The target is a putative N-acetyltransferase from Rubrivivax.

Target sequence: MTQHTPPALEVRPARPEDRALVEAMMVPYLRGFGAEAPYPGLERYGSDARCTALLLWLDGAAGGFALLEQVDAGTTELVEFYVAAQHRHQGCGRRAAEAVFALRPGRWRVGVRQDNGPALVFWRAVLAGKPGLTVREHARPPAWIYEFDASF

Starting nanobody, numbered sequentially along the chain: QVQLVESGGGLVQAGGSLRLSCTASGYTLKYLTVAWYRQAPGKERELVAAITSGGSTNYADSVKGRFTISRDNTKNTVSLQMDSLKPEDTAVYYCNAEFVARQSGNIQDFWGQGTQVTVSS

Folding the sequences together gives this model.
Amino acid sequence: MTQHTPPALEVRPARPEDRALVEAMMVPYLRGFGAEAPYPGLERYGSDARCTALLLWLDGAAGGFALLEQVDAGTTELVEFYVAAQHRHQGCGRRAAEAVFALRPGRWRVGVRQDNGPALVFWRAVLAGKPGLTVREHARPPAWIYEFDASF
Amino acid sequence: QVQLVESGGGLVQAGGSLRLSCTASGYTLKYLTVAWYRQAPGKERELVAAITSGGSTNYADSVKGRFTISRDNTKNTVSLQMDSLKPEDTAVYYCNAEFVARQSGNIQDFWGQGTQVTVSS
Repeated sequence: MTQHTPPALEVRPARPEDRALVEAMMVPYLRGFGAEAPYPGLERYGSDARCTALLLWLDGAAGGFALLEQVDAGTTELVEFYVAAQHRHQGCGRRAAEAVFALRPGRWRVGVRQDNGPALVFWRAVLAGKPGLTVREHARPPAWIYEFDASF
Repeated sequence: QVQLVESGGGLVQAGGSLRLSCTASGYTLKYLTVAWYRQAPGKERELVAAITSGGSTNYADSVKGRFTISRDNTKNTVSLQMDSLKPEDTAVYYCNAEFVARQSGNIQDFWGQGTQVTVSS
């Protein structure tokens, strides 16, 4: 049995027909933070050229999403990042994060809420695990801000 | 899309009371920090009162003891009760709702169109 084989991963922009998939995955994502309402302003991630939704496909099925915003001509910000619970083992989250960064070479900003201990552990591990990556960290409450140039 | 509509403004004599309401469509205010701001002619917009999703309140010193902010999640409404009104309270009052992104902590602000409050002497 090859039960330890990592799932196939594809990251691509969400199309208009993918909106329902993103909305469906938003439900468990937001519930993890105690919220039971749709994501406000999600429509921008299909109508505003500076706002991009990405789908994360794992073994041929939608397994997560990312919301990106263009801060300036050379800097992308990761606003939201979700990997479904059944995929959070065996390095899928890190692989997904790296694939997202690879789609937009250049400067990145990743904010992580200070009250989210598991996310802080995850992002610090992802960024520390890349040889040669210089990461600047500073506090801007309610978040820690990580800035780097992606060369994934 | 989150849309905020203010109501309850008008003309009132000094010492009187008004109750402003901010009603949202497109999202529940339950999960948002909601605030009232005001702007008098020739002045900068200033915070009047805020209420967090957890119910904690904050007031500008100039309105403490006279104004009360409250939320009614069943009506998707946040209200500002304004008692003992003074001519200095004359302004356009704006409802603001603030969503904090779950991963990044980025703040997304939503604003109403404002409602005029005029307090005559």

All structures and binding outcomes here are computational predictions, not measurements.

Q: What does Y27I/F99V, in the binder's CDR1 and CDR3, do to the starting design?

A: Predicted affinity decreases, so the starting design stays. Binder Tyr27 rests on Ala37, Pro38 and Pro40 of a target loop, and binder Phe99 on target Tyr39 and Pro40. Aromatic rings stack well against proline, and smaller branched side chains may cover this loop less well. The mutant cannot be placed reliably, however, so its contacts are unknown.

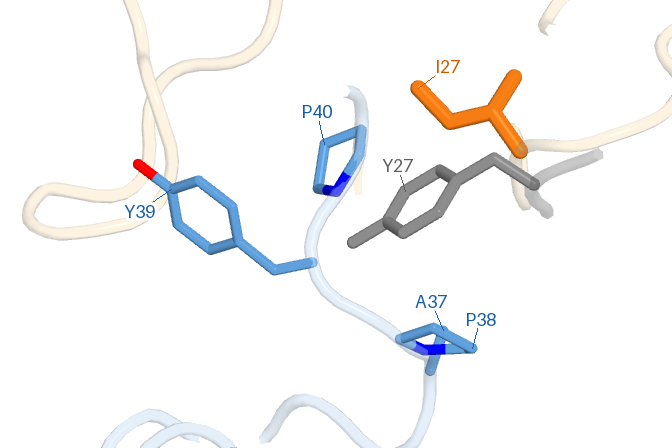
Y27I overlaid on the earlier pose near target Ala37, Pro38, Tyr39 and Pro40, with the old side chain gray, the new one orange and target residues blue. Each close-up shows one of several predicted models, with close polar atoms joined by dashes; the text counts only contacts that most of the models share.

Q: How does the starting design respond to N106K in CDR3?

A: Predicted affinity increases, and this mutant becomes the best design so far. Binder Asn106 offers a hydrogen bond to target Glu77. Lysine, longer and positively charged, forms salt bridges with target Glu69 and Glu77 and lies against both and against Val79. Matching the charge of these acidic strands probably explains the gain, although the contacts of binder Tyr31 and Gln108 also shift.

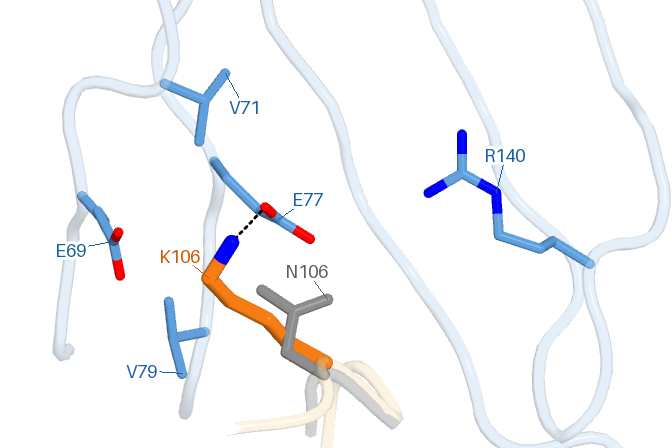
N106K beside target Glu69, Glu77 and Val79.

Q: With binder Lys106 in place, what comes of V100L/R102H in CDR3?

A: The pair is predicted to boost binding and is carried forward. Binder Leu100 settles against target Pro142, which valine only grazes. Binder Arg102 lies on target Tyr29 and Phe33, but its positive charge is close to target Arg113. Histidine gives up Tyr29, keeps Phe33 and the backbone hydrogen bond to target Glu80, and avoids that repulsion. Either the added packing or the charge relief could account for the gain.

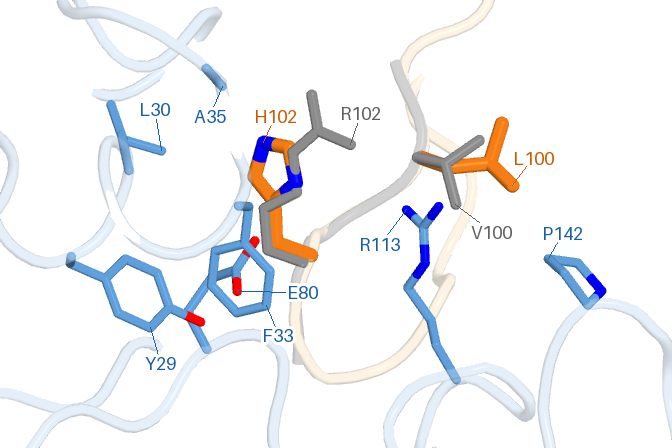
R102H and V100L with target Tyr29, Phe33, Glu80, Arg113 and Pro142.

Q: How does G26N/L100Y/S104T/F110I, spanning CDR1 and CDR3, compare with the best design so far?

A: Predicted affinity decreases sharply, and the edits are dropped. Binder residue 26 still only brushes target Pro38, and Tyr100 meets target Pro142 as leucine does. Binder Thr104 loses serine's backbone-to-backbone hydrogen bond with target Val79, while Ile110 retains target Pro40 but not Gly41. Binder Gln103 also stops packing against target Trp123. Threonine's extra methyl may disturb a tight fit against the strand, but no edit can be singled out.

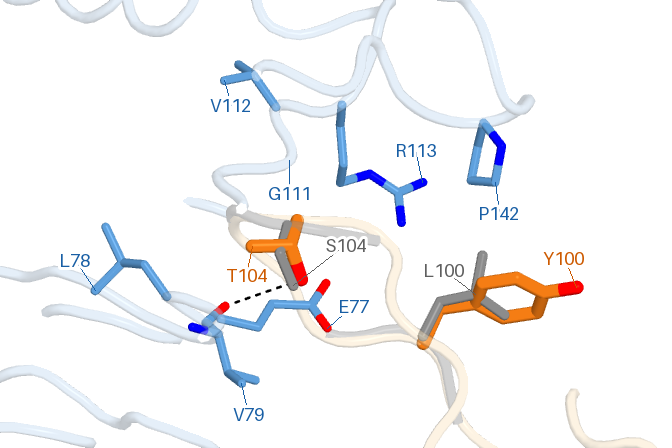
S104T and L100Y with target Val79, Gly111 and Pro142.

Q: What is the effect of Q103Y alone, in the middle of CDR3?

A: It is predicted to diminish binding and is not kept. Binder Gln103 nestles against target Val79, Glu80 and Trp123, with hydrogen bonds to Glu80, Trp123 and the backbones of Gly111 and Arg113. Tyrosine preserves most of these and reaches target Phe81 and Ala119, but loses the Gly111 bond and the Val79 packing. The site seems to value glutamine's particular fit over extra bulk.

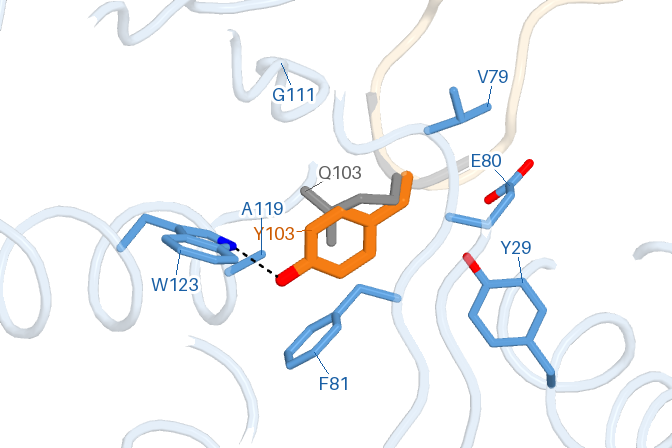
Q103Y among target Val79, Glu80, Phe81, Gly111, Ala119 and Trp123.

Q: Where does Y31F/T33N/H102L/Q108T, in CDR1 and CDR3, leave the design?

A: Predicted affinity increases, making this the best design so far. Binder Leu102 contacts Tyr29, Leu30 and Phe33 on a target helix, where histidine meets only Phe33, and the backbone bond to target Glu80 survives. Binder Phe31 trades tyrosine's hydrogen bond to target Glu36 for broader packing across Gly34, Ala35 and Glu36, while binder Tyr27 gains a bond to the Glu36 backbone.

Binder Thr108 gives up glutamine's hydrogen bonds to target Pro40 and Arg44, and position 33 has no lasting contact before or after. Better nonpolar packing is a plausible cause, though the credit belongs to the whole set.

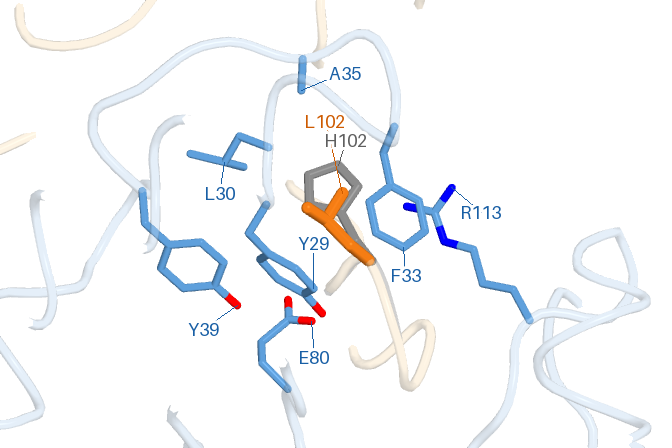
H102L beside target Tyr29, Leu30, Phe33 and Glu80.

Q: What happens when T28K/G54D, in CDR1 and CDR2, is added to that design?

A: Predicted affinity is essentially unchanged, so neither edit is adopted. Binder Thr28 scarcely reaches target Glu36, whereas lysine lies against it and forms a salt bridge. Binder position 54 has no stable contact either way. A salt bridge on a loop may be too exposed to water to add much.

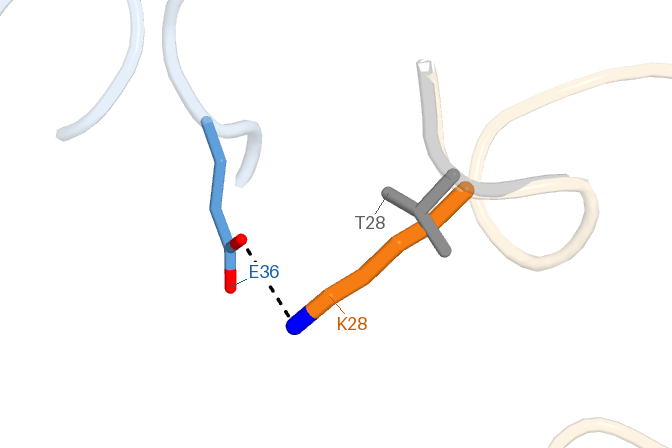
T28K next to target Glu36.

Q: How does the mutant T28L/F31L/F99H/F110D, again in CDR1 and CDR3, fare?

A: It is predicted to diminish binding greatly and is set aside. In the best design so far, binder Phe31, Phe99 and Phe110 all lie along the target loop from Gly34 to Pro40, with Thr28 at its edge. The mutant has no dependable binding geometry to inspect. Exchanging those rings for smaller, polar or charged groups probably strips away nonpolar packing.

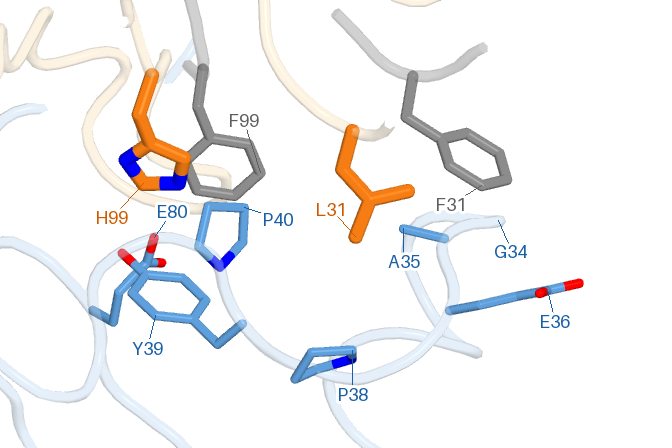
F99H and F31L along target Gly34, Ala35, Glu36, Tyr39 and Pro40.

Q: What follows from pairing a CDR1 edit with a CDR3 edit in Y27D/S104N?

A: A large decrease in predicted affinity follows, and the pair is discarded. Binder Tyr27 covers target Pro38 and Pro40, while Ser104 fits against target Val79 and Gly111 and hydrogen-bonds to the Val79 backbone. Aspartate lacks a ring for the prolines, and asparagine may crowd the strand. Both ideas are tentative, because the mutant's placement is uncertain.

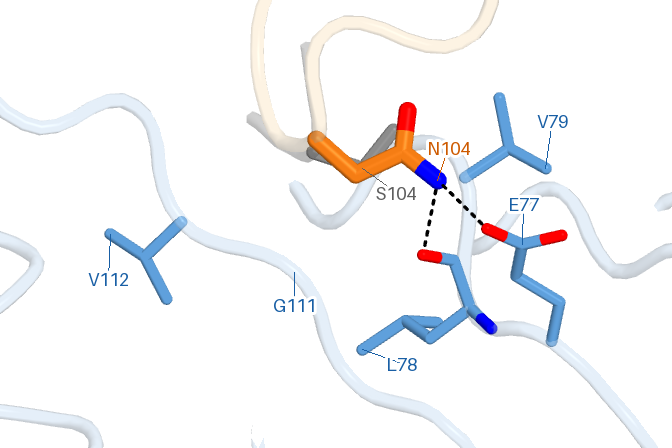
S104N beside target Leu78, Val79 and Gly111.

Q: What does L100D/Q103V/S104Y/T108Q, all within CDR3, do?

A: Predicted affinity decreases steeply, leaving the best design so far in place. No trustworthy arrangement emerges, so only the old contacts offer clues. Aspartate puts a charge where binder Leu100 meets target Pro142, valine lacks the hydrogen-bonding amide of binder Gln103, and tyrosine is much larger than binder Ser104. Binder position 108, which skims target Arg44, merely returns to its starting residue.

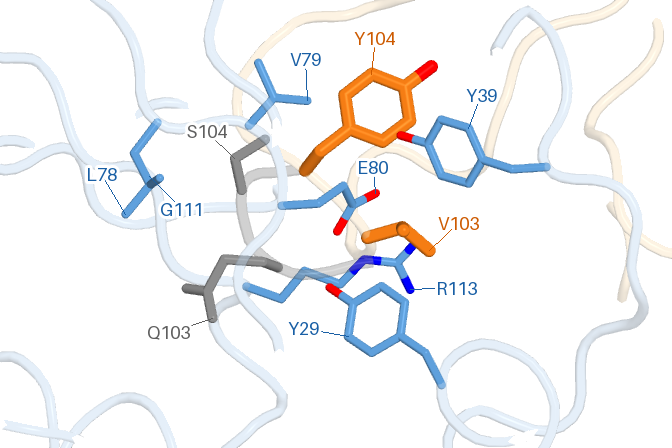
S104Y and Q103V overlaid on the earlier pose near target Val79, Glu80, Gly111 and Arg113.

Q: And F31L/G105R/K106R/T108A, which edits CDR1 and CDR3?

A: This mutant is predicted to diminish binding severely and goes no further. Its position on the target is unresolved. Leucine removes the ring that binder Phe31 lays across target Gly34 to Glu36. Binder Gly105 sits close to target Arg113 and Pro142, so arginine there could bring crowding and repulsion. K106R preserves the charge facing target Glu69 and Glu77, and T108A alters only a glancing contact with target Arg44.

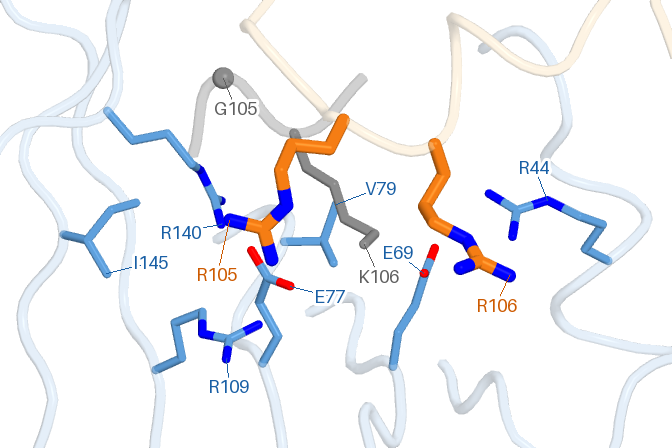
K106R and G105R overlaid on the earlier pose near target Glu69, Glu77, Arg109 and Arg140.

Q: What results from Y27R on its own in CDR1?

A: Predicted affinity decreases, so the binder keeps Tyr27. Arginine still touches target Pro38 and gains a salt bridge with target Glu43, but loses the packing on Pro40 and the hydrogen bond to the Glu36 backbone. The ion pair apparently cannot replace tyrosine's fit, which agrees with the losses in the mutants carrying isoleucine or aspartate here.

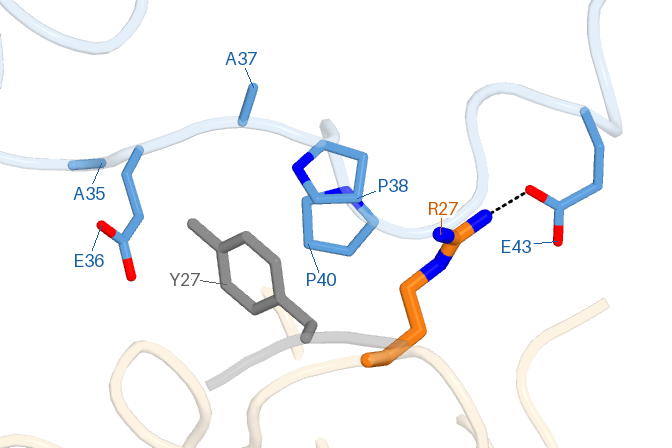
Y27R among target Glu36, Pro38, Pro40 and Glu43.

Q: How does V34M/S53T/K106R/I107V, spread over all the CDRs, compare?

A: Predicted affinity holds about level, and the edits are not taken up. Binder positions 34, 53 and 107 make no persistent contact before or after. Binder Arg106 keeps the salt bridges to target Glu69 and Glu77, though it leaves Val79 and approaches the like charges of target Arg109 and Arg140. Either basic residue seems acceptable, so K106R alone is unlikely to explain the previous large loss that included it.

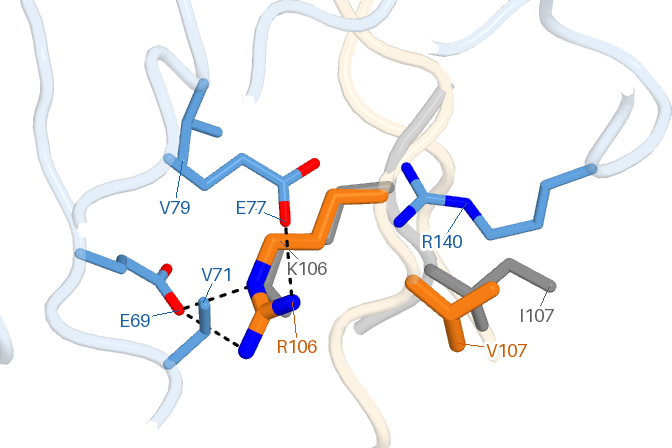
K106R and I107V with target Glu69, Glu77, Val79 and Arg140.

Q: What does S53T in CDR2 do by itself?

A: Predicted affinity stays much the same, and binder Ser53 remains. Neither side chain engages the target consistently, so the added methyl has no evident partner.

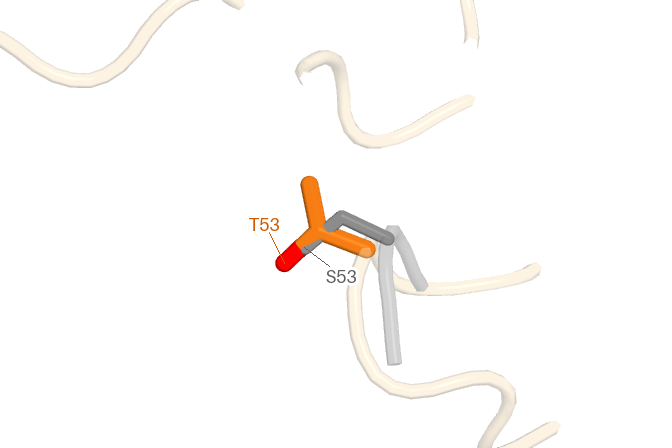
S53T, with no target residue near enough to draw.

Q: What is the effect of shortening a CDR3 side chain with Q103N?

A: The edit is predicted to diminish binding and is left out. Binder Asn103 retains the hydrogen bonds to target Glu80, Gly111, Arg113 and Trp123, but no longer packs against Val79, Glu80 or Trp123. Together with the tyrosine result, this suggests that the site needs both the amide and glutamine's length.

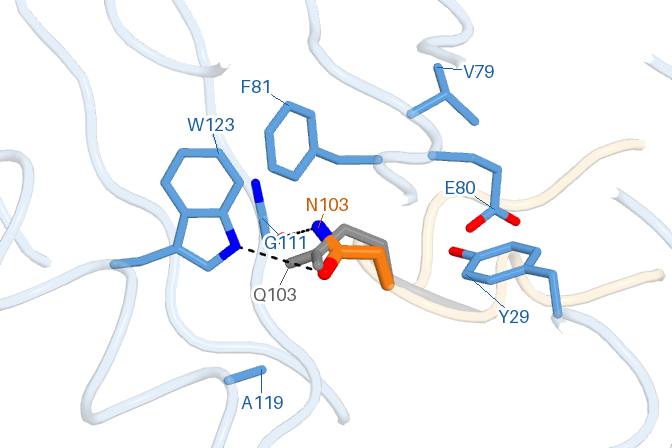
Q103N among target Val79, Glu80, Gly111 and Trp123.

Q: And shortening another CDR3 side chain with I107V?

A: There is no appreciable change in predicted affinity, so binder Ile107 stays. Although it neighbors binder Lys106, neither isoleucine nor valine here keeps contact with the target.

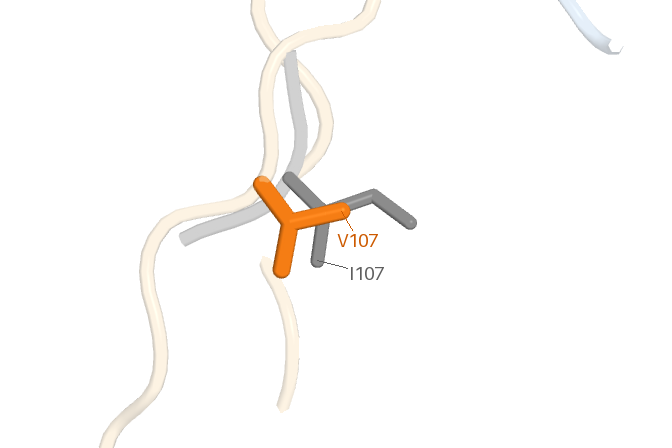
I107V, with no target residue within drawing range.

Q: What comes of combining S53T/G54D in CDR2?

A: Predicted affinity is again about equal, and the pair is not retained. Neither binder position forms a steady contact, which probably explains why even an added charge matters so little.

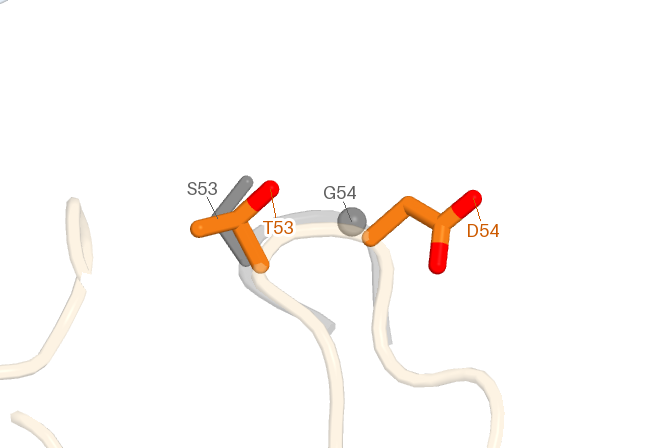
S53T and G54D, with no target residue close enough to show.

Q: How does the design respond to A101G/L102R/Q103F/S104F, a continuous stretch of CDR3?

A: Predicted affinity decreases markedly, and the mutant is dropped. It cannot be positioned with confidence, so any explanation is an inference. Binder Ala101 touches the target only lightly, but glycine may loosen the loop. Arginine replaces binder Leu102 on the target's hydrophobic helix and could restore the repulsion with target Arg113. The phenylalanines remove the side-chain hydrogen bonding of binder Gln103 and Ser104 and add bulk against the target strands.

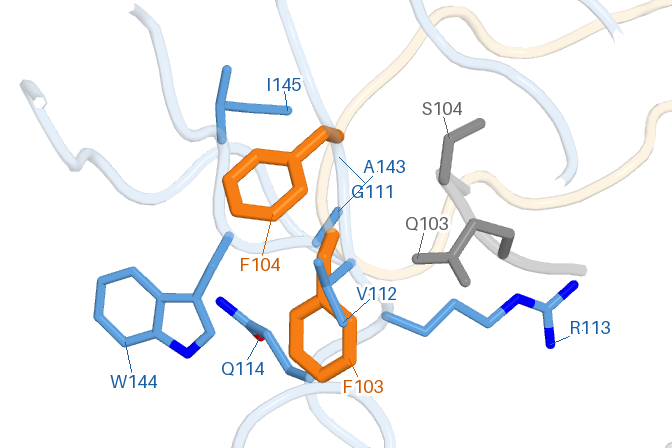
Q103F and S104F overlaid on the earlier pose near target Gly111, Val112 and Arg113.

The best design overall carries Y31F/T33N/V100L/R102L/N106K/Q108T relative to the start. Its predicted affinity is much higher, and its modelled interface is moderately confident.

Final sequence: QVQLVESGGGLVQAGGSLRLSCTASGYTLKFLNVAWYRQAPGKERELVAAITSGGSTNYADSVKGRFTISRDNTKNTVSLQMDSLKPEDTAVYYCNAEFLALQSGKITDFWGQGTQVTVSS

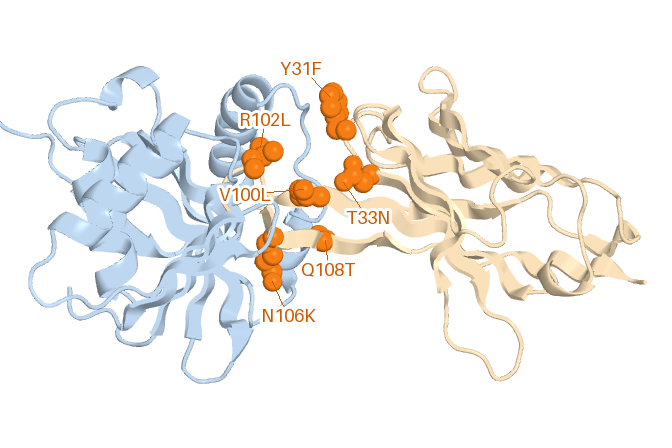
The whole final complex, with the target pale blue, the binder pale orange and side chains that differ from the start as orange spheres.

The predictions favor a binder whose CDR3 fits closely against the target's strands. That means glutamine at binder position 103, for both packing and hydrogen bonds around target Glu80 and Trp123, and a small serine at 104 against target Val79. Binder position 106 suits a positive side chain, lysine or arginine, facing target Glu69 and Glu77. Leucines at binder 102 and 100 suit the target's Tyr29, Leu30 and Phe33 patch and its Pro142, while aromatic rings at binder 27, 31, 99 and 110 cover the target loop from Gly34 to Pro40. The support for these leucines, Ser104 and the phenylalanines comes from combined edits and is less direct.

The predictions argue against trading those rings for smaller or charged groups, resizing binder Gln103, enlarging binder Ser104, or placing positive charge near target Arg113. The edits tried at binder positions 28, 34, 53, 54 and 107 bring no predicted gain.